Designing a minibinder against a gene transfer agent family protein

The binder covers a surface made of a largely nonpolar helical face, a strand near the start of the chain and a long loop near its end. This surface belongs to the target, a gene transfer agent family protein from Methylobacteriaceae.

Target sequence: MSRTAHVAFFGDHDHTFDLAKPELIRELENLTGVGIGALVGRVIETRTFFHADLEAVLRLGLIGGGVHPKPAAHLVETYLPLMPLAEVQTIAIGTLAALWFGVKPTPEHIVNEETEQ

Starting binder, a helical design of 70 residues: SLVEYYAQQFSPEVKKKIQELGKAKDKKEADKLYDEILELILKTAPKRKIVSQISMVGIIYNMAESRLSQ

Predicted complex (target, then binder):
Amino acid sequence: MSRTAHVAFFGDHDHTFDLAKPELIRELENLTGVGIGALVGRVIETRTFFHADLEAVLRLGLIGGGVHPKPAAHLVETYLPLMPLAEVQTIAIGTLAALWFGVKPTPEHIVNEETEQ
Amino acid sequence: SLVEYYAQQFSPEVKKKIQELGKAKDKKEADKLYDEILELILKTAPKRKIVSQISMVGIIYNMAESRLSQ
Repeated sequence: MSRTAHVAFFGDHDHTFDLAKPELIRELENLTGVGIGALVGRVIETRTFFHADLEAVLRLGLIGGGVHPKPAAHLVETYLPLMPLAEVQTIAIGTLAALWFGVKPTPEHIVNEETEQ
Repeated sequence: SLVEYYAQQFSPEVKKKIQELGKAKDKKEADKLYDEILELILKTAPKRKIVSQISMVGIIYNMAESRLSQ
């Protein structure tokens, strides 16, 4: 698991969101019109984000997590309209915070429990 | 704050320990709280939420470590 990979329930199961690839950060900055530092600020700190910011973070996060671009777009198109905005924002915050701070690796005994089957 | 925002999404028992983690005064306290939180999540959280909740706590721990290293 990447040190910047955030796992969140989205739609019908857990998905991995990871924005660490420079090409994804660049695309996110192009789509939102601001640098990554400012985007983190407006989504997490000031709550001055556009809905399109949340959409871009989730979709590009899914792509970085290993989902192909068309399925990632389909997931977001399907589930974003079905969710309270607060839930969408929570996933976006987690994705950006994982990028900014990293995620502590899951302890090995828990990983072994998940893989025992 | 971000810690308070995340804490609201957990059960009351876990929420309390997440708030304590956000205020941890040194790495030993943060490490102890992290282990306690994971133990509670494994015992009390719905199975489908365990992995995502551990991911979220992992972020909160790193936020605490970043604060302590300043």

All structures and binding effects here are computed, not measured. Each candidate is made from the running best and compared with it. Residues belong to the binder unless marked as the target's.

1. What is the predicted effect of Y5->F, Y34->L, S52->H and Y61->F on binding? Strongly negative, so the starting design stays. Y5, in helix 1, hydrogen-bonds to target T90, while Y34 and Y61 lie against target K104, and S52 grazes the target's strand. Phenylalanine lacks the hydroxyl of Y5, and histidine may crowd the strand, but the candidate cannot be placed reliably and the cause remains open.

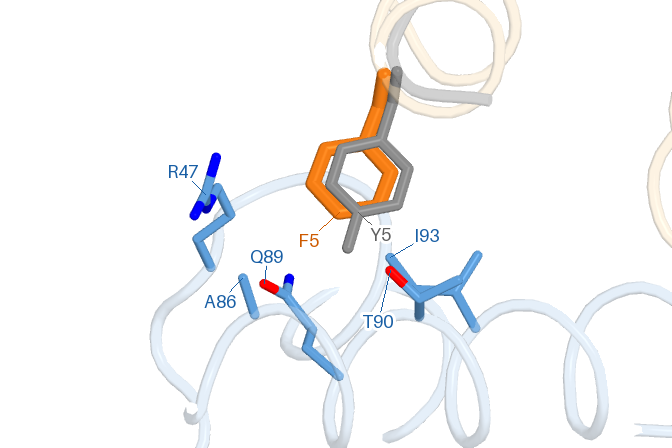
Y5->F near target R47, T90 and I93, with the old side chain gray, the new one orange and target residues blue. In every panel, a dashed line is a polar contact in that particular model; the text goes by what most predictions agree on, which may be fewer bonds.

2. Do S52->D and Y61->W strengthen, weaken or preserve binding? They weaken it, by this prediction, and are dropped. In helix 4, D52 gains a hydrogen bond to the backbone of target F9 but brings its negative charge near target D14, and repulsion may outweigh the gain. W61 meets target K104 as tyrosine does. Elsewhere, Y6 loses its hydrogen bond to target G94.

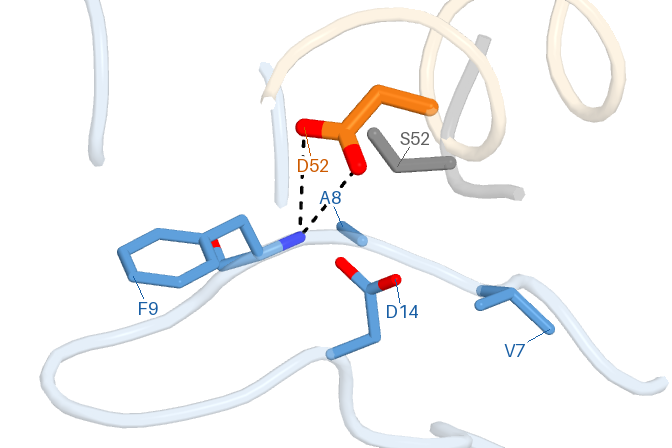
S52->D beside target V7, A8, F9 and D14.

3. Could R48->K and V51->K cost the binder some of its grip? No, the modelled grip tightens, and this becomes the running best. Early in helix 4, R48 only brushes target D14, whereas K48 rests on target F9. Position 51 trades target V7 for target D14 and E114. Lysine plausibly suits both places, offering a hydrocarbon stem to the ring and a positive tip to the acids.

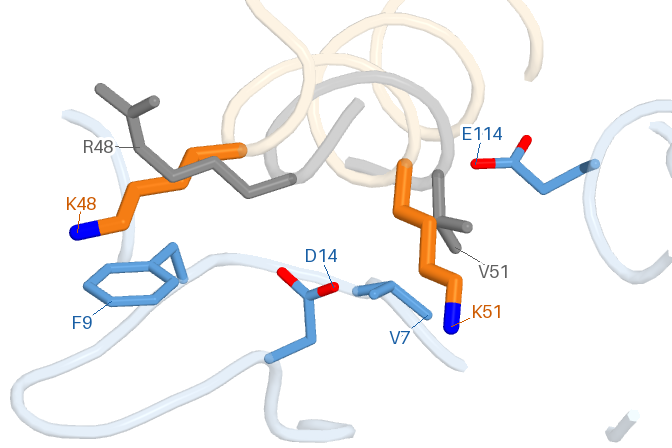
V51->K and R48->K with target V7, F9, D14 and E114.

4. Does the candidate with Y34->V, L42->N, K51->M and N62->T lose affinity? Yes, predicted affinity falls sharply, and it is set aside. In helix 3, V34 lets go of target K104 and P107, and N42 of target I110, suggesting poorer cover of the loop. M51 stays beside target D14 but has no charge to complement it. T62 still hydrogen-bonds to the loop backbone, at target G102 and K104 instead of F101 and G102.

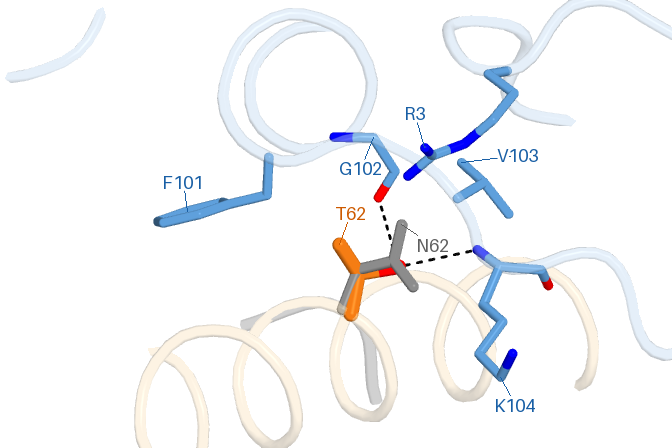
N62->T beside target F101, G102, V103 and K104.

5. Is the effect of Y34->H, D35->E, S52->Q and S66->L on affinity positive, negative or null? Positive, as computed, and all are carried forward. H34 and Q52 keep their predecessors' contacts. Positions 35 and 66 join the interface: E35 touches target P107 and hydrogen-bonds to target H109, while L66 covers target F101. Longer reach and added nonpolar contact may explain the gain, though no replacement is tested alone.

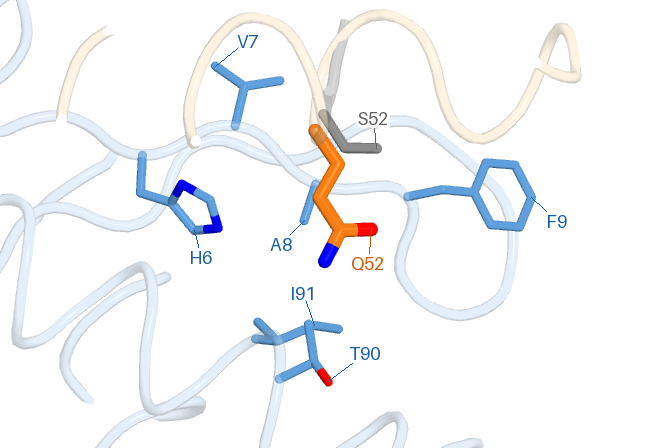
S52->Q among target V7, A8, F9, T90 and I91.

6. Do Y6->L, H34->Q, L42->M and L66->F make the binder bind better? No, predicted binding stays about the same, and the running best stands. M42 keeps leucine's contacts with target I110, E113 and E114. L6 only skims target I93, Q34 only skims the loop, and F66 leaves target F101, while L2 gains target I44. The contacts do not explain why these losses cost so little.

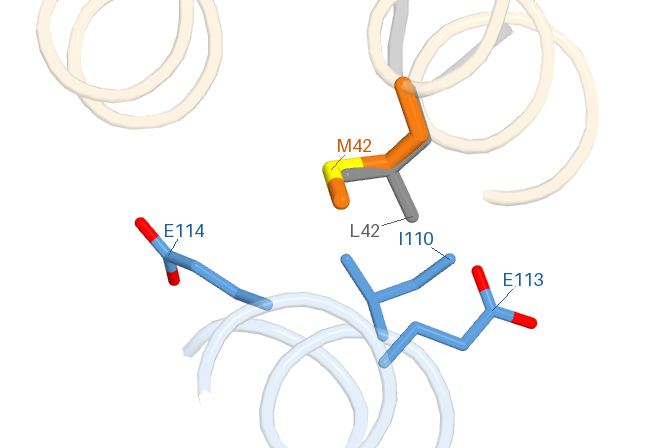
L42->M with target I110, E113 and E114.

7. What effect are E35->R and N62->H expected to have on binding? A very negative one, and neither is kept. In the running best, E35 hydrogen-bonds to target H109, and N62 to the backbone of target F101 and G102. Reversing a charge, or putting a ring where a compact amide fits, could disturb this hold on the loop, but no dependable model of the complex emerges.

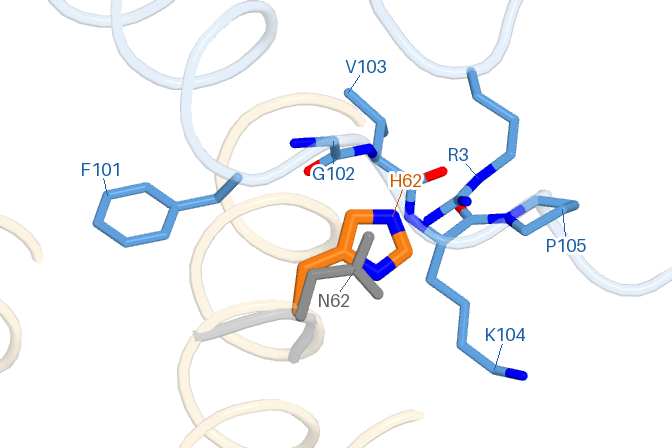
N62->H laid onto the earlier design's pose, near target R3 and F101 to P105.

8. By the best estimate, do E39->L, K48->R, K51->F and S55->W strengthen, weaken or preserve binding? They greatly weaken predicted binding and are discarded. K51 forms a salt bridge with target D14, which phenylalanine cannot make. The small S55 hydrogen-bonds to target H6 and the backbone of target V7, where tryptophan probably lacks room. Both explanations are inferences, since the candidate's position on the target is uncertain.

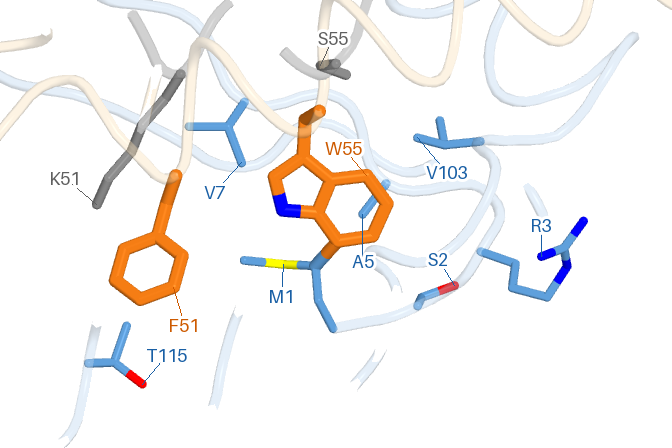
S55->W and K51->F with target R3, A5, V7 and V103.

9. Could L42->Y and K51->R loosen the binder's grip? Yes, the predicted grip loosens, so L42 and K51 stay. Y42 keeps target I110 and E114 but loses target E113. R51 still touches target V7 and D14, yet gives up the salt bridge and its contact with target E114. Side-chain shape may therefore matter here as well as charge.

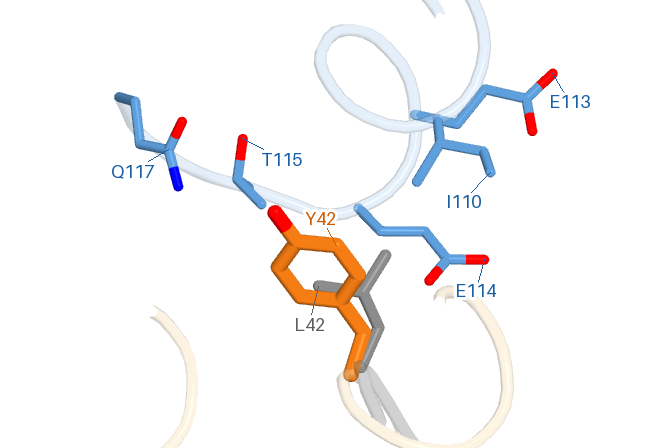
L42->Y near target I110, E113, E114 and T115.

10. Does the candidate with E35->W and S55->V lose affinity? Yes, the computed loss is large, and it goes no further. Valine lacks the hydroxyl that S55 offers to target H6 and V7, and tryptophan puts a bulky ring where E35 bonds to target H109. Lost polar pairing is a reasonable guess, with no trustworthy structure to confirm it.

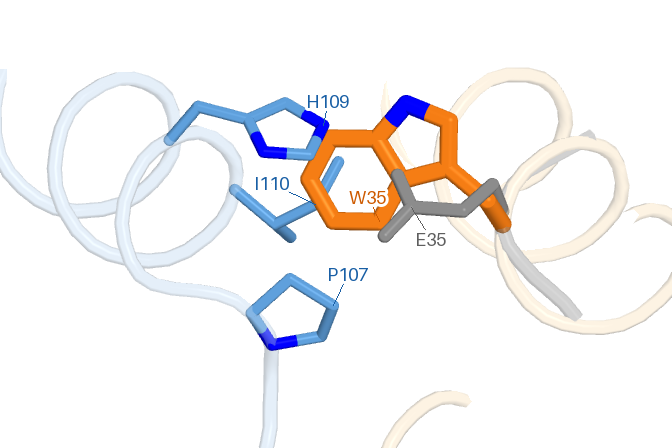
E35->W laid onto the earlier design's pose, beside target P107, H109 and I110.

11. Is the effect of Y6->F and L38->F on affinity positive, negative or null? Roughly null in the prediction, so the running best is unchanged. F6 keeps target I93 and adds target G94 and A97, while F38 adds target T106 to P107 and I110. However, E35 loses its hold on target P107 and H109, which may cancel the extra packing.

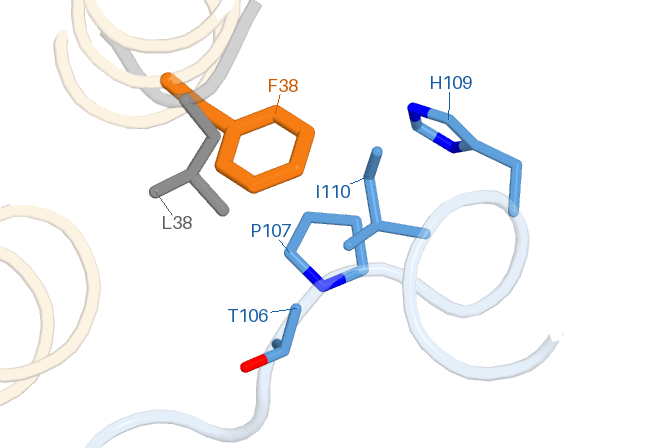
L38->F with target T106, P107, H109 and I110.

12. Do L42->F, K51->F, G58->A and I59->S improve binding? No, predicted binding is far worse, and none is retained. The replacements remove the charge that pairs with target D14 and the nonpolar bulk of I59 against target G94, A97, A98, F101 and V103. They also add a methyl group where the G58 backbone bonds to that of target K104. Any of these could matter, as the new arrangement is unresolved.

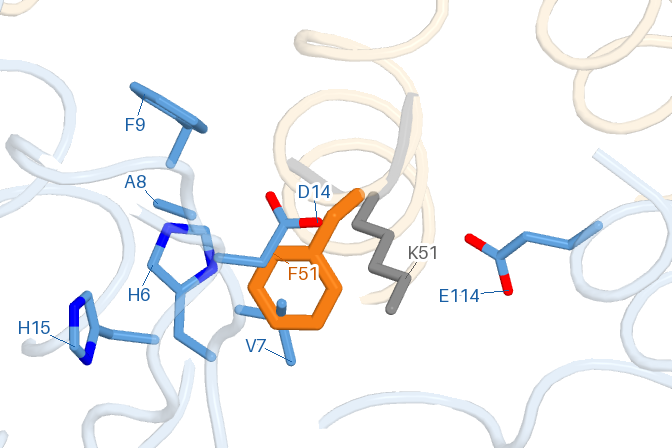
K51->F laid onto the earlier design's pose, near target V7, F9, D14 and E114.

13. What is the modelled effect of E35->N, K47->H, Y61->W and N62->M on binding? Strongly negative, and the running best holds. K47 scarcely reaches the target, and Y61 leans on target K104. Methionine cannot reproduce the side-chain hydrogen bonds of N62 to the loop, and the shorter N35 may miss target H109. Without a reliable placement, these remain possibilities.

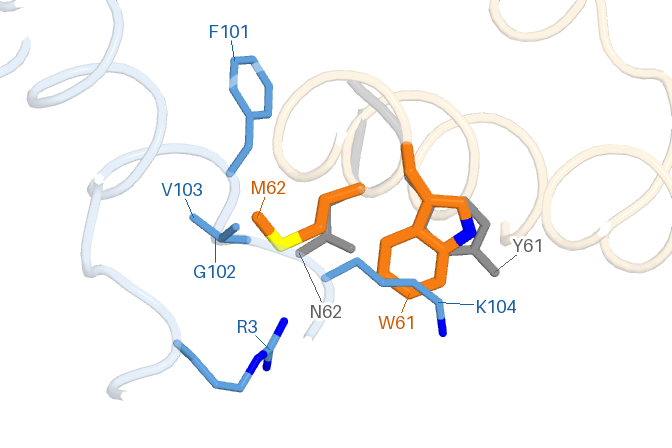
N62->M and Y61->W laid onto the earlier design's pose, by target R3 and F101 to K104.

14. Do Q19->L and L40->A strengthen, weaken or preserve binding? They strengthen it, by this prediction, giving a new running best. Neither position, in helices 2 and 3 respectively, has lasting contact with the target before or after. N62 shifts a hydrogen bond from the backbone of target G102 to that of target K104. The contacts do not readily explain the gain, which may come from how the binder's own helices settle.

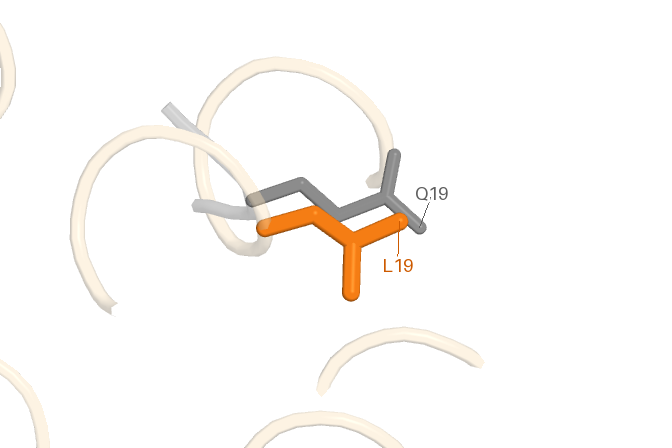
Q19->L, with no target residue close enough to draw.

15. Could L42->F and I59->S cost the binder some grip? Yes, the computed grip loosens, and both are left behind. F42 keeps target I110 and adds target N112 and T115. S59 keeps target A97 and bonds to the backbone of target G102, but gives up target G94, A98 and F101. A small polar side chain probably covers this nonpolar face poorly, although F42 may share the blame.

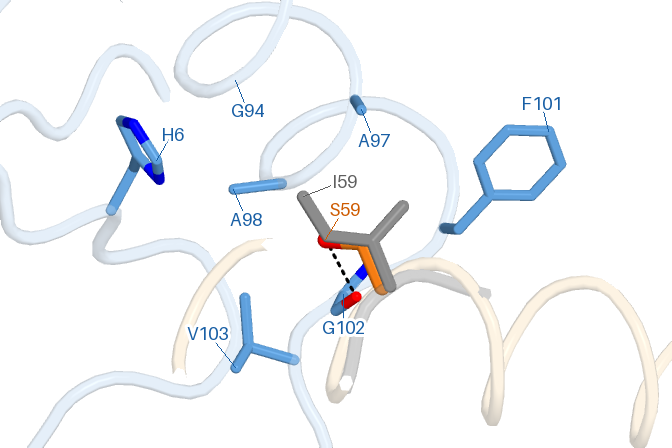
I59->S among target G94, A97, A98, F101 and G102.

16. Does the candidate with K23->R and E39->R lose affinity? No, predicted affinity is about preserved, and the running best remains. Position 23, in helix 2, stays off the interface. R39, unlike E39, rests on target I110 and forms a salt bridge with target E113. This gain may be offset as L42 leaves target I110, I54 leaves target T106 and N62 loses its bond to target K104.

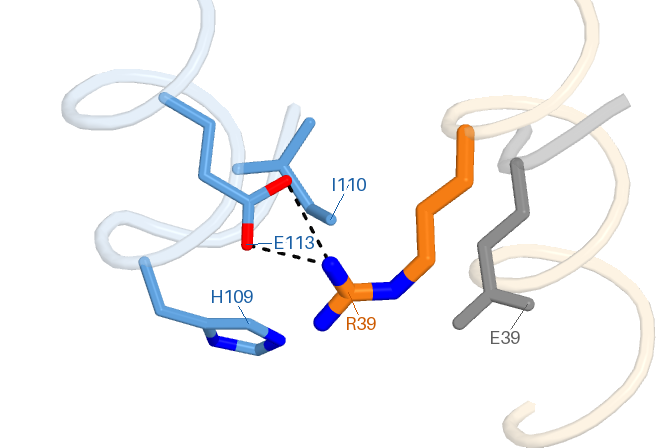
E39->R beside target H109, I110 and E113.

17. Is the effect of L2->V, H34->N, S55->F and G58->N on affinity positive, negative or null? Heavily negative, as predicted, and the candidate is dropped. The side chains that meet target I44 and K104 shrink, while those at 55 and 58 grow where helix 4 hydrogen-bonds to the target's backbone. Crowding is plausible, but the modelled complex is too uncertain to show it.

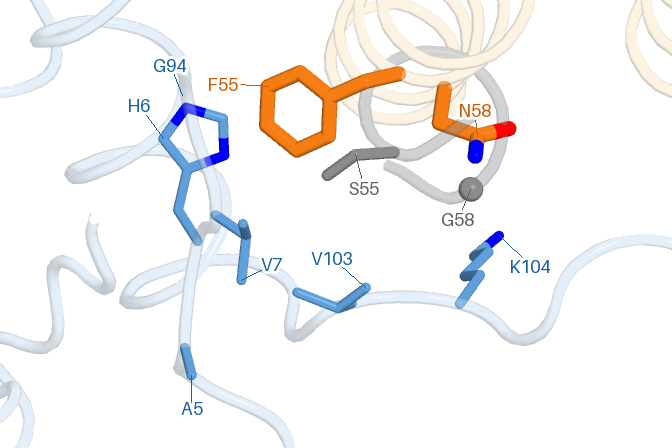
S55->F and G58->N with target H6, V7, V103 and K104.

The best design overall is candidate 14, predicted to bind far better than the start. It carries Q19->L, Y34->H, D35->E, L40->A, R48->K, V51->K, S52->Q and S66->L.

Final sequence: SLVEYYAQQFSPEVKKKILELGKAKDKKEADKLHEEILEAILKTAPKKKIKQQISMVGIIYNMAELRLSQ

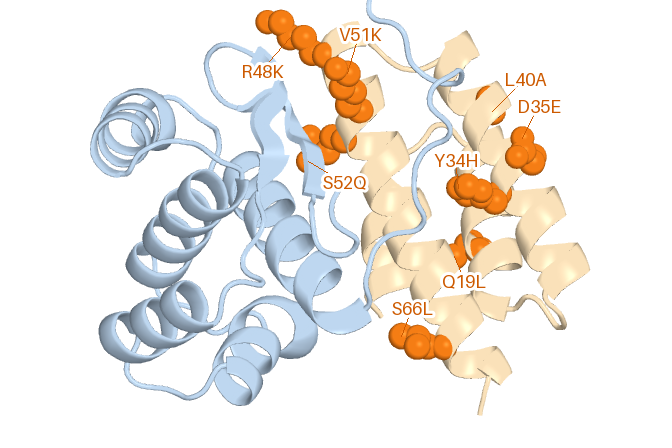
The final complex, with the target pale blue, the binder pale orange and side chains that differ from the start as orange spheres.

The predictions favor an interface carried by helix 4. Along the target's strands, they favor lysine at 48 against target F9, lysine at 51 paired with target D14, and a neutral residue at 52. Small S55 and G58 and the amide of N62 supply hydrogen bonds to the target's backbone, while nonpolar I59, M63 and L66 cover the helical face around target F101. On the flanks, Y5 bonds to target T90, and L38 and L42 offer nonpolar side chains to the loop around target I110.

The predictions disfavor candidates with an acid at 52, serine at 59, or replacements of K51, S55, G58 or N62, although each of these comes with other changes. Extra aromatic bulk or an added salt bridge at the rim brings no predicted gain when existing contacts are lost in exchange.